Target, the N-terminal domain of a fungal hyphally regulated cell wall protein: MKFATFLTAAAALLSYSNAFTLIVKDDGSEYDGLHLSSYPDGTNYGPVFLSDNNPTDFTYEGTLNVTDDESAALGVYQNQVEIGARADTKVSLHNHVFTYNGTSDCFRACTEVTAYQPGPFILFSKDEEYFAGKGCTPIRLEAAW

Starting design, an 88-residue minibinder: MDKEEKMRKLILFARLRSLFDEFVEENAERYAPVAPPGEPPLSTDVVDYISDEDAEMLAEQLAKENNIPLEEARQLMNDLLKYLRFLR

Predicted complex (target, then binder):
């Protein structure tokens, strides 16, 4: 009985071992250790946030898709990191680092705009002037298992 | 505001963003002049040009779909317009 239960639990763990989250890795940042979260209750398309709970699980096969939802893909739309219905092939992982359009250093966590956000939005731009006045802090996101 | 209420508002906000994006796509010819030449208009291009009447219609649609007070949907629309301006 317990041995069979252990094998079932081990199979469930293997089912999730290829899924990963995205986490800020920056020892000096106030955001270090925060997770990329789509805020989970009803996998809606829309912006993602940095949060200390409810990390979104992804799989990567040329695009980043929400685990258990093949129609939901991580991408950048109108300078915002978001979950959308269309796969985004400019998104990648290079040595576990979240990358868009060939770069990993153009993401910033920016000032919250609404009172009901769980944390800051994640914006992307290669144009430094885009971030002026938005209260943004550079971040680096890495896959974590 | 408690966590459940924040989550409810965030879901409604995301739905309203989707309605706004659909409106822009459906009205792309109308808004073509506000976009960069040769590019389709984005919601961030349209945010300062949407009429009060059309914004009200989107708020009414959200309220009807989600069975919420129209005043709450109007507040969410104000939040969305602020957000789209922030993204620009």
């Amino acid at each position: 009985m317990k041995f069979a239960t252990f094998l079932t639990a081990a199979a469930a763990l293997l089912s999730y071992s290829n899924a990963f989250t995205l986490i800020v890795k920056d020892d000096g940042s106030e955001y270090d250790g925060l997770h990329l979260s789509s805020y989970p209750d009803g996998t809606n398309y829309g912006p993602v946030f940095l949060s200390d709970n409810n990390p979104t699980d992804f799989t990567y096969e040329g695009t980043l898709n929400v685990t258990d939802d093949e129609s939901a893909a991580l991408g950048v739309y109108q300078n915002q990191v978001e979950i959308g219905a269309r796969a985004d092939t400019k998104v990648s992982l290079h040595n576990h680092v979240f990358t868009y359009n060939g770069t990993s250093d153009c993401f910033r966590a920016c000032t919250e705009v609404t009172a009901y956000q769980p944390g800051p939005f994640i914006l992307f731009s290669k144009d430094e002037e885009y971030f002026a006045g938005k209260g943004c802090t550079p971040i680096r996101l890495e896959a974590a298992w | 505001m408690d966590k459940e209420e924040k989550m409810r508002k965030l879901i409604l906000f995301a739905r309203l963003r989707s309605l706004f994006d659909e409106f822009v796509e459906e009205n792309a010819e109308r808004y073509a002049p506000v976009a960069p030449p040769g590019e389709p208009p984005l919601s961030t291009d349209v945010v300062d040009y949407i009429s009060d009447e059309d914004a009200e219609m989107l708020a009414e649609q959200l309220a009807k779909e989600n069975n919420i007070p129209l005043e709450e949907a109007r507040q969410l629309m104000n939040d969305l317009l602020k957000y789209l301006r922030f993204l620009r």

The site consisted mainly of target loops and strands. The binder's first helix laid Met7, Leu10 and Phe13 against a largely aromatic patch formed by target Tyr39, Phe49, Thr114, Tyr116 and Pro118. Its fourth helix ran from target Tyr116 past Val113 and Gln80 to Leu123, Tyr130 and Lys134, while binder Leu42 and Thr44 met target Gln78. All structures and binding effects described here were computed, and none was measured.

The first design changed lysine 3 to asparagine, aspartate 79 to tyrosine and phenylalanine 86 to tyrosine, and was predicted to bind more loosely than the starting sequence. In the fourth helix, Tyr79 still lay against target Tyr116 but lacked the aspartate's hydrogen bond to it. Tyr86 kept its hold on target Val113 and Lys134, exchanging Cys110 for Glu112 and Leu123, and Asn3 made no lasting contact. The missing hydrogen bond may have mattered, as may the first helix's reduced packing on target Tyr116 and Thr114.

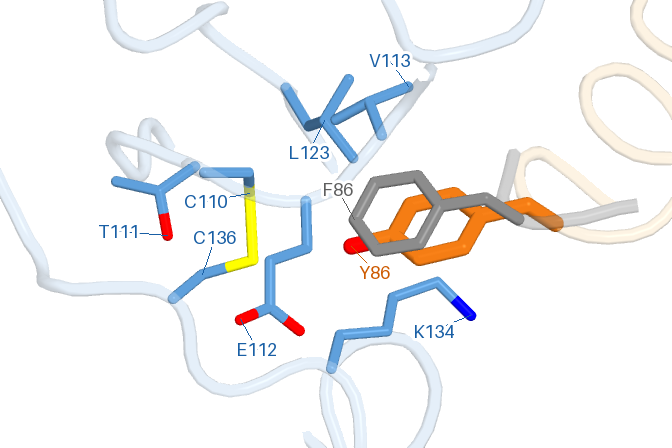
Phenylalanine 86 to tyrosine near target Glu112, Val113, Leu123 and Lys134, with the old side chain gray, the new one orange and target residues blue. Here and below, any dashes link polar atoms that lie close in one sampled model; the text follows the consensus of the predictions, so the two can differ.

Phenylalanine 86 to lysine, made alone, amounted to a predicted upgrade in binding. The lysine preserved the packing on target Val113 and Lys134 and the backbone hydrogen bond to Lys134, and added hydrogen bonds to the backbone of Glu112 and Gly133. Its aliphatic stem probably replaced part of the ring, while its amino group suited the exposed carbonyls. Binder Arg17 also gained a salt bridge with target Glu82. This design became the parent sequence, the basis for further changes and comparisons.

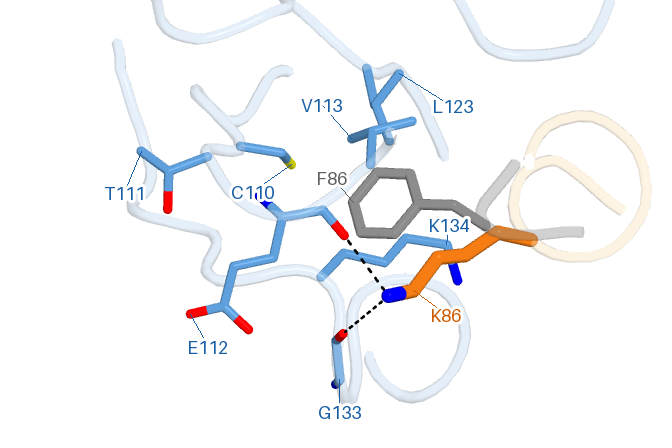
Phenylalanine 86 to lysine near target Glu112, Val113, Gly133 and Lys134.

The effect of methionine 1 to leucine, leucine 42 to phenylalanine and leucine 87 to asparagine was a large reduction in predicted binding. No reliable bound arrangement emerged, so the new contacts were unknown. In the parent, Met1 had no stable partner, the loop residue Leu42 rested on target Gln78, and Leu87 lay against target Gln80 and Leu123. A short polar asparagine would be expected to cover that last surface poorly.

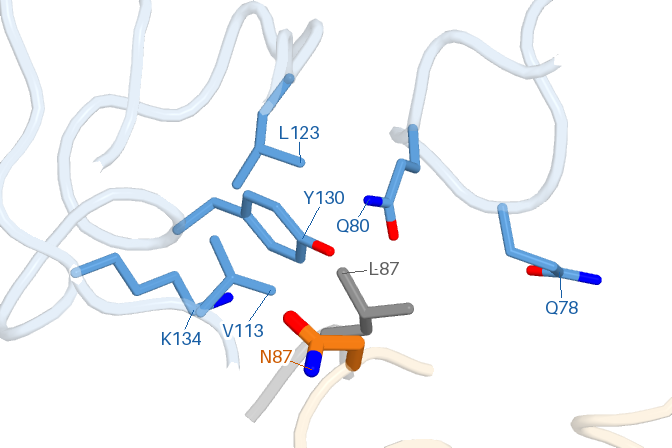
Leucine 87 to asparagine near target Gln80, Leu123 and Tyr130.

Phenylalanine 13 to histidine, lysine 86 to tyrosine and leucine 87 to asparagine yielded a far looser predicted binder, which could not be placed on the target with confidence. Phe13 had only grazed target Thr114 in this parent. The other changes removed the amino group that reached the target backbone and the nonpolar side chain beside it, plausibly unseating the end of the fourth helix.

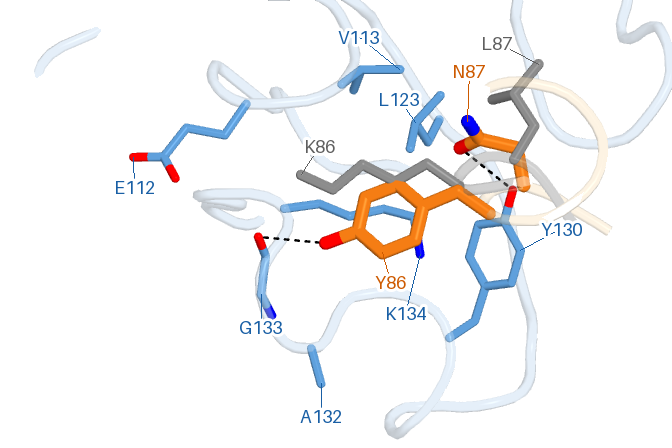
Lysine 86 to tyrosine and leucine 87 to asparagine near target Glu112, Leu123, Gly133 and Lys134.

Under arginine 17 to tryptophan, leucine 42 to methionine and aspartate 79 to glutamate, modelled binding was much worse, and the position of the binder was uncertain. Arg17, in the first helix, had lain against target Tyr77 and paired with Glu82, a salt bridge that tryptophan cannot form. The other changes were chemically milder, but altered residues touching target Gln78 and Tyr116 and could also have contributed.

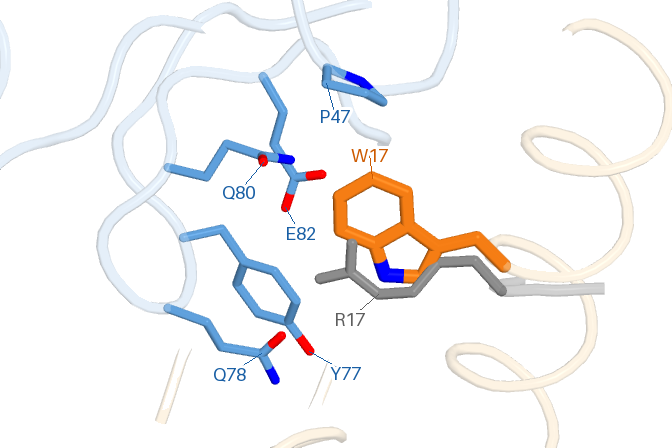
Arginine 17 to tryptophan near target Tyr77, Gln80 and Glu82.

Threonine 44 to isoleucine, lysine 86 to arginine and leucine 87 to histidine would, on this prediction, make binding far weaker. The model gave no dependable complex. Isoleucine lacked the hydroxyl with which Thr44, in the second helix, could hydrogen bond to target Gln78. Arginine retained the charge at position 86 in a bulkier form, and histidine put a polar ring where leucine had met target Leu123. Their separate effects were unresolved.

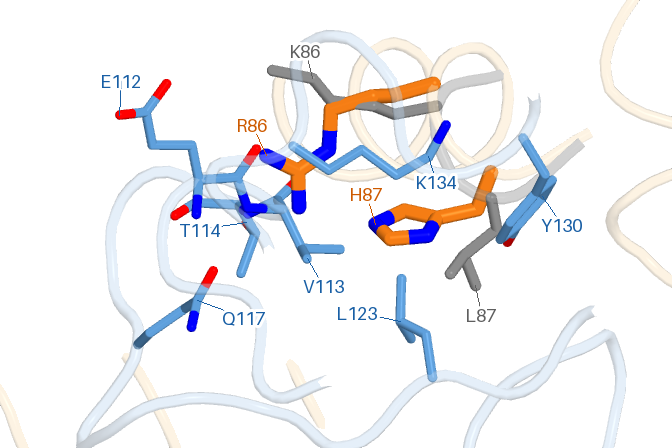
Leucine 87 to histidine and lysine 86 to arginine, overlaid on the earlier design's pose, near target Glu112, Leu123, Tyr130 and Lys134.

The next design combined methionine 7 to arginine, leucine 10 to tryptophan and tyrosine 49 to histidine, and was predicted to bind more tightly than the parent sequence. Trp10 kept the leucine's contacts with target Tyr39, Tyr116 and Pro118 and extended to Pro47 and Phe121. Arg7 touched target Pro40 as methionine had, and binder position 49, in a loop, had no stable contact with either side chain. A broad ring among aromatic and proline residues was the likeliest source of the gain, although it was not tested alone. All three changes were carried forward.

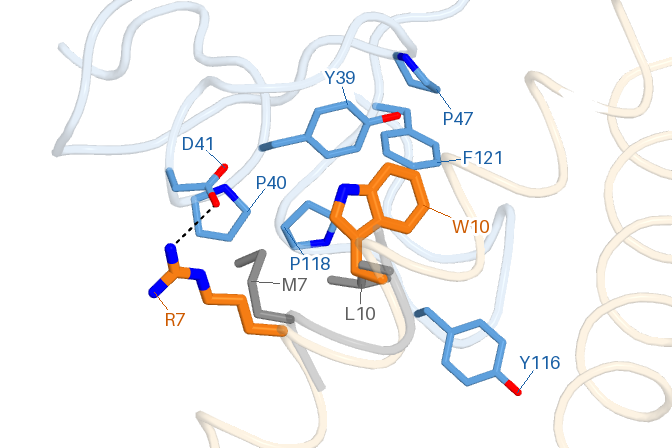
Leucine 10 to tryptophan and methionine 7 to arginine near target Tyr39, Pro40, Pro47, Pro118 and Phe121.

Leucine 87 to arginine, on its own, represented a downgrade in predicted binding. The arginine formed a salt bridge with target Glu82 and hydrogen bonds to Gln80 and the backbone of Tyr77, but gave up the packing on Leu123. Binder Ser43 and Thr44 also lost their backbone hydrogen bonds to target Gln78. The added polar contacts, which carry a cost in displaced water, apparently did not repay these losses.

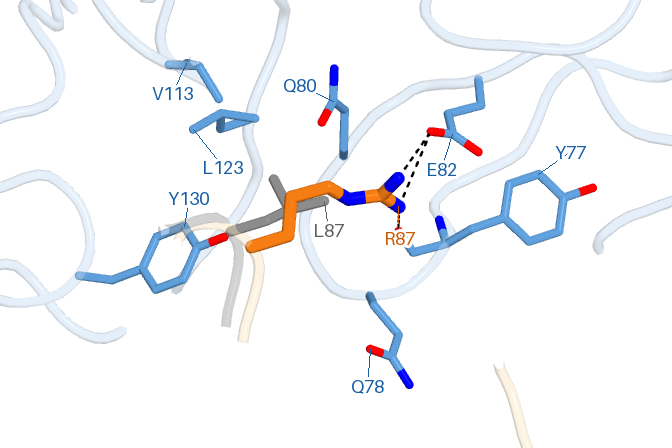
Leucine 87 to arginine near target Tyr77, Gln80, Glu82 and Leu123.

For arginine 7 to phenylalanine, phenylalanine 13 to tryptophan and leucine 87 to asparagine, the computed effect was a large reduction in binding. Phe7 met target Tyr39 instead of Pro40, and Trp13 kept target Tyr116 but traded Thr114 for Pro47. Asn87 retained only the backbone hydrogen bond to target Tyr130, and neighboring Lys86 lost its packing on target Val113. This suggested a loosened fourth helix, consistent with the earlier designs containing Asn87, though each carried other changes.

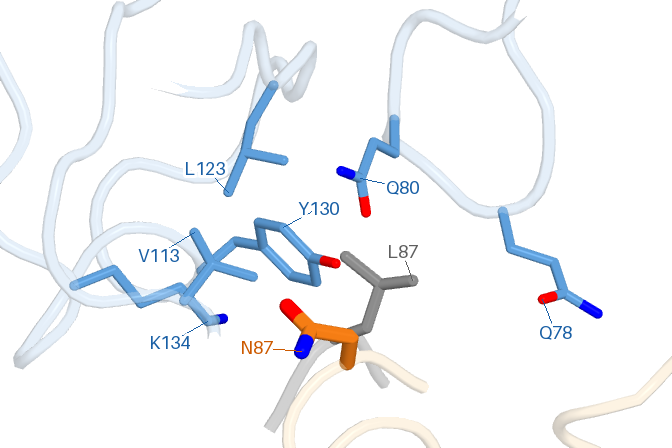
Leucine 87 to asparagine near target Gln80, Val113, Leu123 and Tyr130.

Applied together, arginine 7 to methionine, isoleucine 11 to glutamate and tyrosine 83 to glutamine produced a much looser predicted binder. Tyr83, in the fourth helix, had hydrogen bonded to target Gln80 and covered Gln80, Val113 and Thr114, whereas glutamine only brushed them. Glu11 gained packing on target Tyr39, and Met7 left Pro40 for a marginal contact with Pro118. Loss of the tyrosine, which supplied both a flat surface and a hydroxyl, seemed the most probable cause.

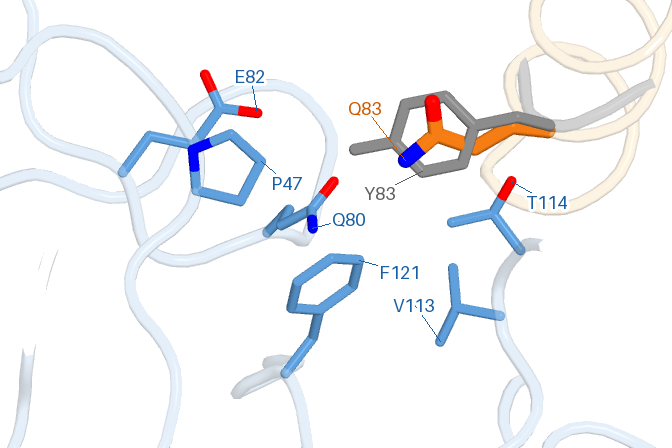
Tyrosine 83 to glutamine near target Gln80, Val113, Thr114 and Phe121.

With arginine 7 to lysine, leucine 87 to isoleucine and arginine 88 to glutamine, predicted binding was essentially unaffected, and the parent sequence was kept. Lys7 lay against target Tyr39 rather than Pro40, and the terminal residue remained peripheral. Ile87 kept the backbone hydrogen bond to target Tyr130 but lost the packing on Gln80 and Leu123. The contacts did not explain why this was tolerated, but the result showed that this packing was not indispensable.

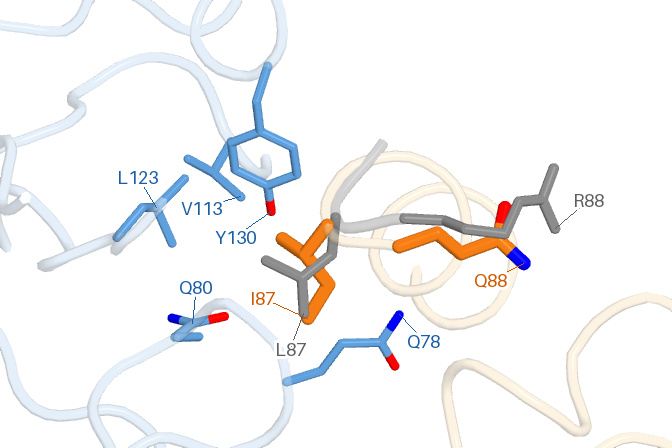
Leucine 87 to isoleucine and arginine 88 to glutamine near target Gln80, Leu123 and Tyr130.

According to the prediction, tryptophan 10 to tyrosine, threonine 44 to leucine and arginine 88 to tryptophan would weaken binding. Tyr10 preserved most of the tryptophan's contacts but no longer reached target Pro47. Leu44 still rested on target Gln78 without any hydrogen bond to it, and Trp88, like the arginine, scarcely met target Tyr130. The loss at either position 10 or position 44 could have accounted for the result.

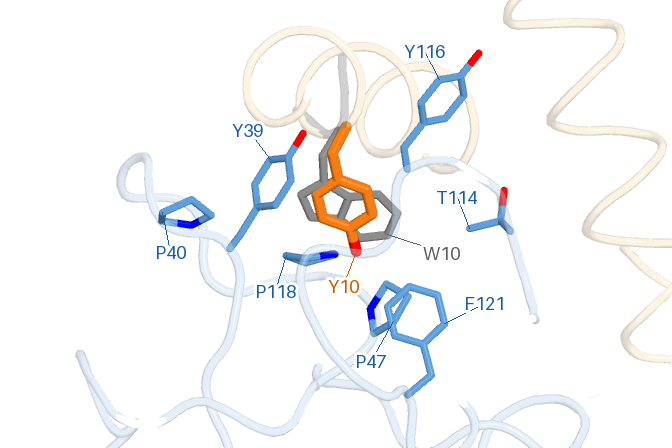
Tryptophan 10 to tyrosine near target Tyr39, Pro47, Tyr116, Pro118 and Phe121.

Aspartate 21 to glutamate was evaluated alone, and the resulting binder was predicted to be about as tight as the parent sequence, which was retained. Both acids sat in the first helix at the rim of the site, only skimming target Gln78. Binder Arg17 and Ser43 gained hydrogen bonds to that glutamine while Ser43 and Thr44 lost backbone ones, an exchange that may have balanced out.

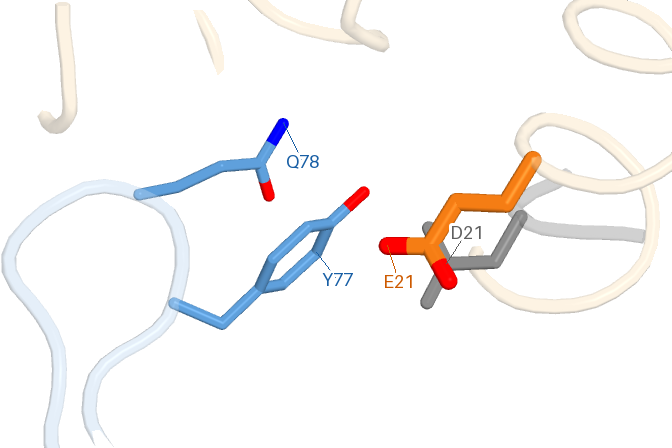
Aspartate 21 to glutamate near target Tyr77 and Gln78.

Phenylalanine 13 to histidine, lysine 86 to valine and leucine 87 to phenylalanine together constituted a large predicted downgrade. His13 lost the packing on target Thr114 and Tyr116. Val86, short and nonpolar, touched only target Lys134 and made none of the lysine's hydrogen bonds. Phe87 covered target Gln80, Val113 and Leu123 but lost the backbone hydrogen bond to Tyr130. Both helices thus gave up contacts, for which the larger side chain at position 87 apparently could not compensate.

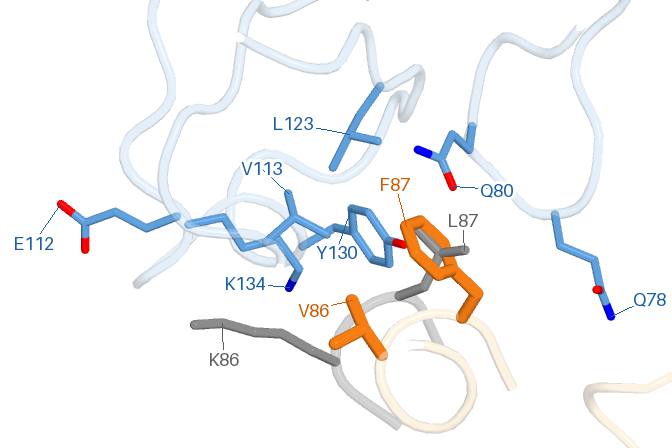
Leucine 87 to phenylalanine and lysine 86 to valine near target Gln80, Val113, Leu123 and Lys134.

Judged against the parent sequence, the effect of phenylalanine 13 to tyrosine, leucine 87 to isoleucine and arginine 88 to isoleucine was a reduction in modelled binding. Tyr13 kept its packing and added a hydrogen bond to target Thr114. Ile87 again lost contact with target Gln80 and Leu123, and Ile88 stayed at the margin. Because Ile87 had been tolerated in another combination, the accompanying changes may have been responsible, but the contacts did not show how.

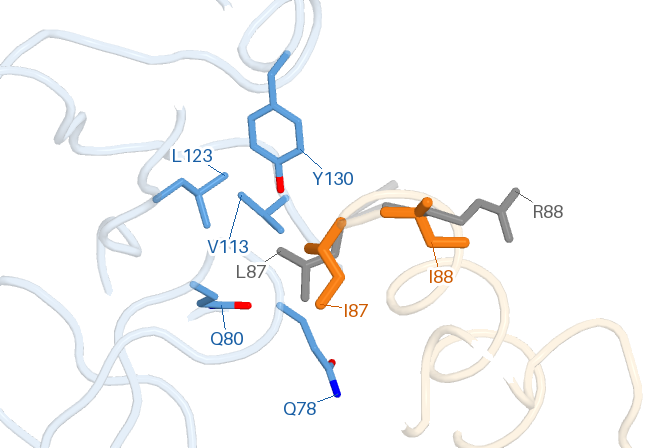
Leucine 87 to isoleucine and arginine 88 to isoleucine near target Gln80, Leu123 and Tyr130.

Lysine 6 to leucine, tryptophan 10 to phenylalanine and alanine 14 to valine, all in the first helix, yielded a tighter predicted binder. Leu6 replaced a hydrogen bond to the backbone of target Gln117 with packing on Tyr116 and Gln117. Phe10 left target Tyr116 but reached Phe49, while keeping Tyr39, Pro47, Pro118 and Phe121. Val14 exchanged packing on target Tyr39 for light contact with Tyr45, Gly46 and Pro47. The three may have shared out the nonpolar surface more effectively, and they were carried forward together.

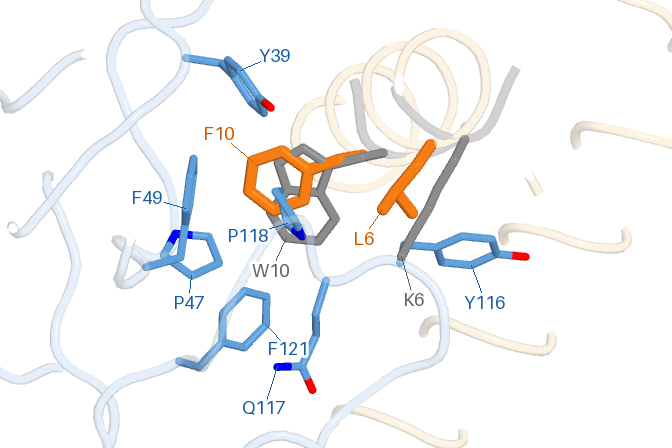
Tryptophan 10 to phenylalanine and lysine 6 to leucine near target Tyr39, Phe49, Tyr116, Gln117 and Phe121.

Under the single change of phenylalanine 10 to aspartate, predicted binding was far worse. Asp10 touched only target Tyr39 and Tyr116, abandoning Pro47, Phe49, Pro118 and Phe121. A small charged group probably both underfilled this nonpolar patch and paid for its separation from water. The parent sequence was kept.

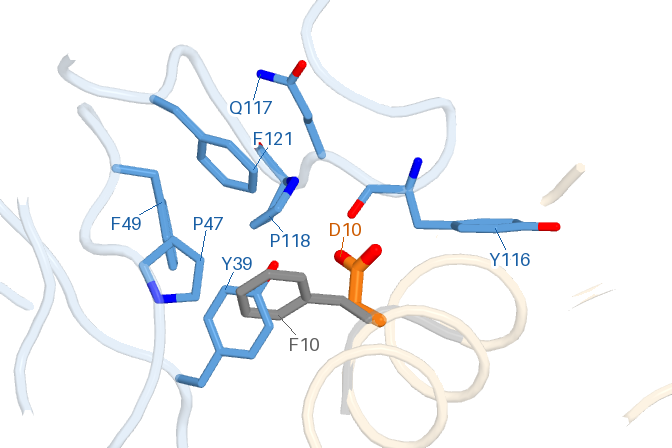
Phenylalanine 10 to aspartate near target Tyr39, Pro47, Phe49, Pro118 and Phe121.

The best design overall carried Leu6, Arg7, Phe10, Val14, His49 and Lys86. It was predicted to bind far better than the starting design, and its interface was modelled with confidence.

Its sequence was: MDKEELRRKFILFVRLRSLFDEFVEENAERYAPVAPPGEPPLSTDVVDHISDEDAEMLAEQLAKENNIPLEEARQLMNDLLKYLRKLR

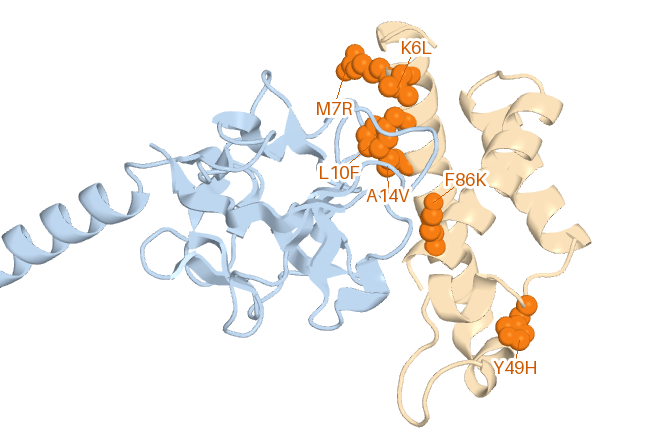
The final complex, with the target pale blue, the binder pale orange and side chains that differ from the start shown as orange spheres.

The predictions favored a nonpolar first helix face on this target. Binder position 10 was best served by a hydrophobic ring, phenylalanine or tryptophan, among target Tyr39, Pro47, Pro118 and Phe121, with Leu6 and Phe13 on target Tyr116 in the best design. In the fourth helix, lysine was preferred at position 86, where it reached the backbone of target Glu112 and Gly133. Leucine was favored at position 87, with isoleucine tolerated in one combination. Results from combined changes also supported keeping Tyr83 against target Gln80 and Val113, Arg17 opposite target Glu82, and hydrogen bonding from Thr44 to target Gln78 and from Asp79 to target Tyr116. The predictions argued most directly against aspartate at position 10 and arginine at position 87, and less directly against asparagine or histidine at 87 and replacements for Phe13. Extra polar contacts did not by themselves ensure tighter predicted binding, and the clearest benefit came where, as with Lys86, they were added while most of the local packing was preserved.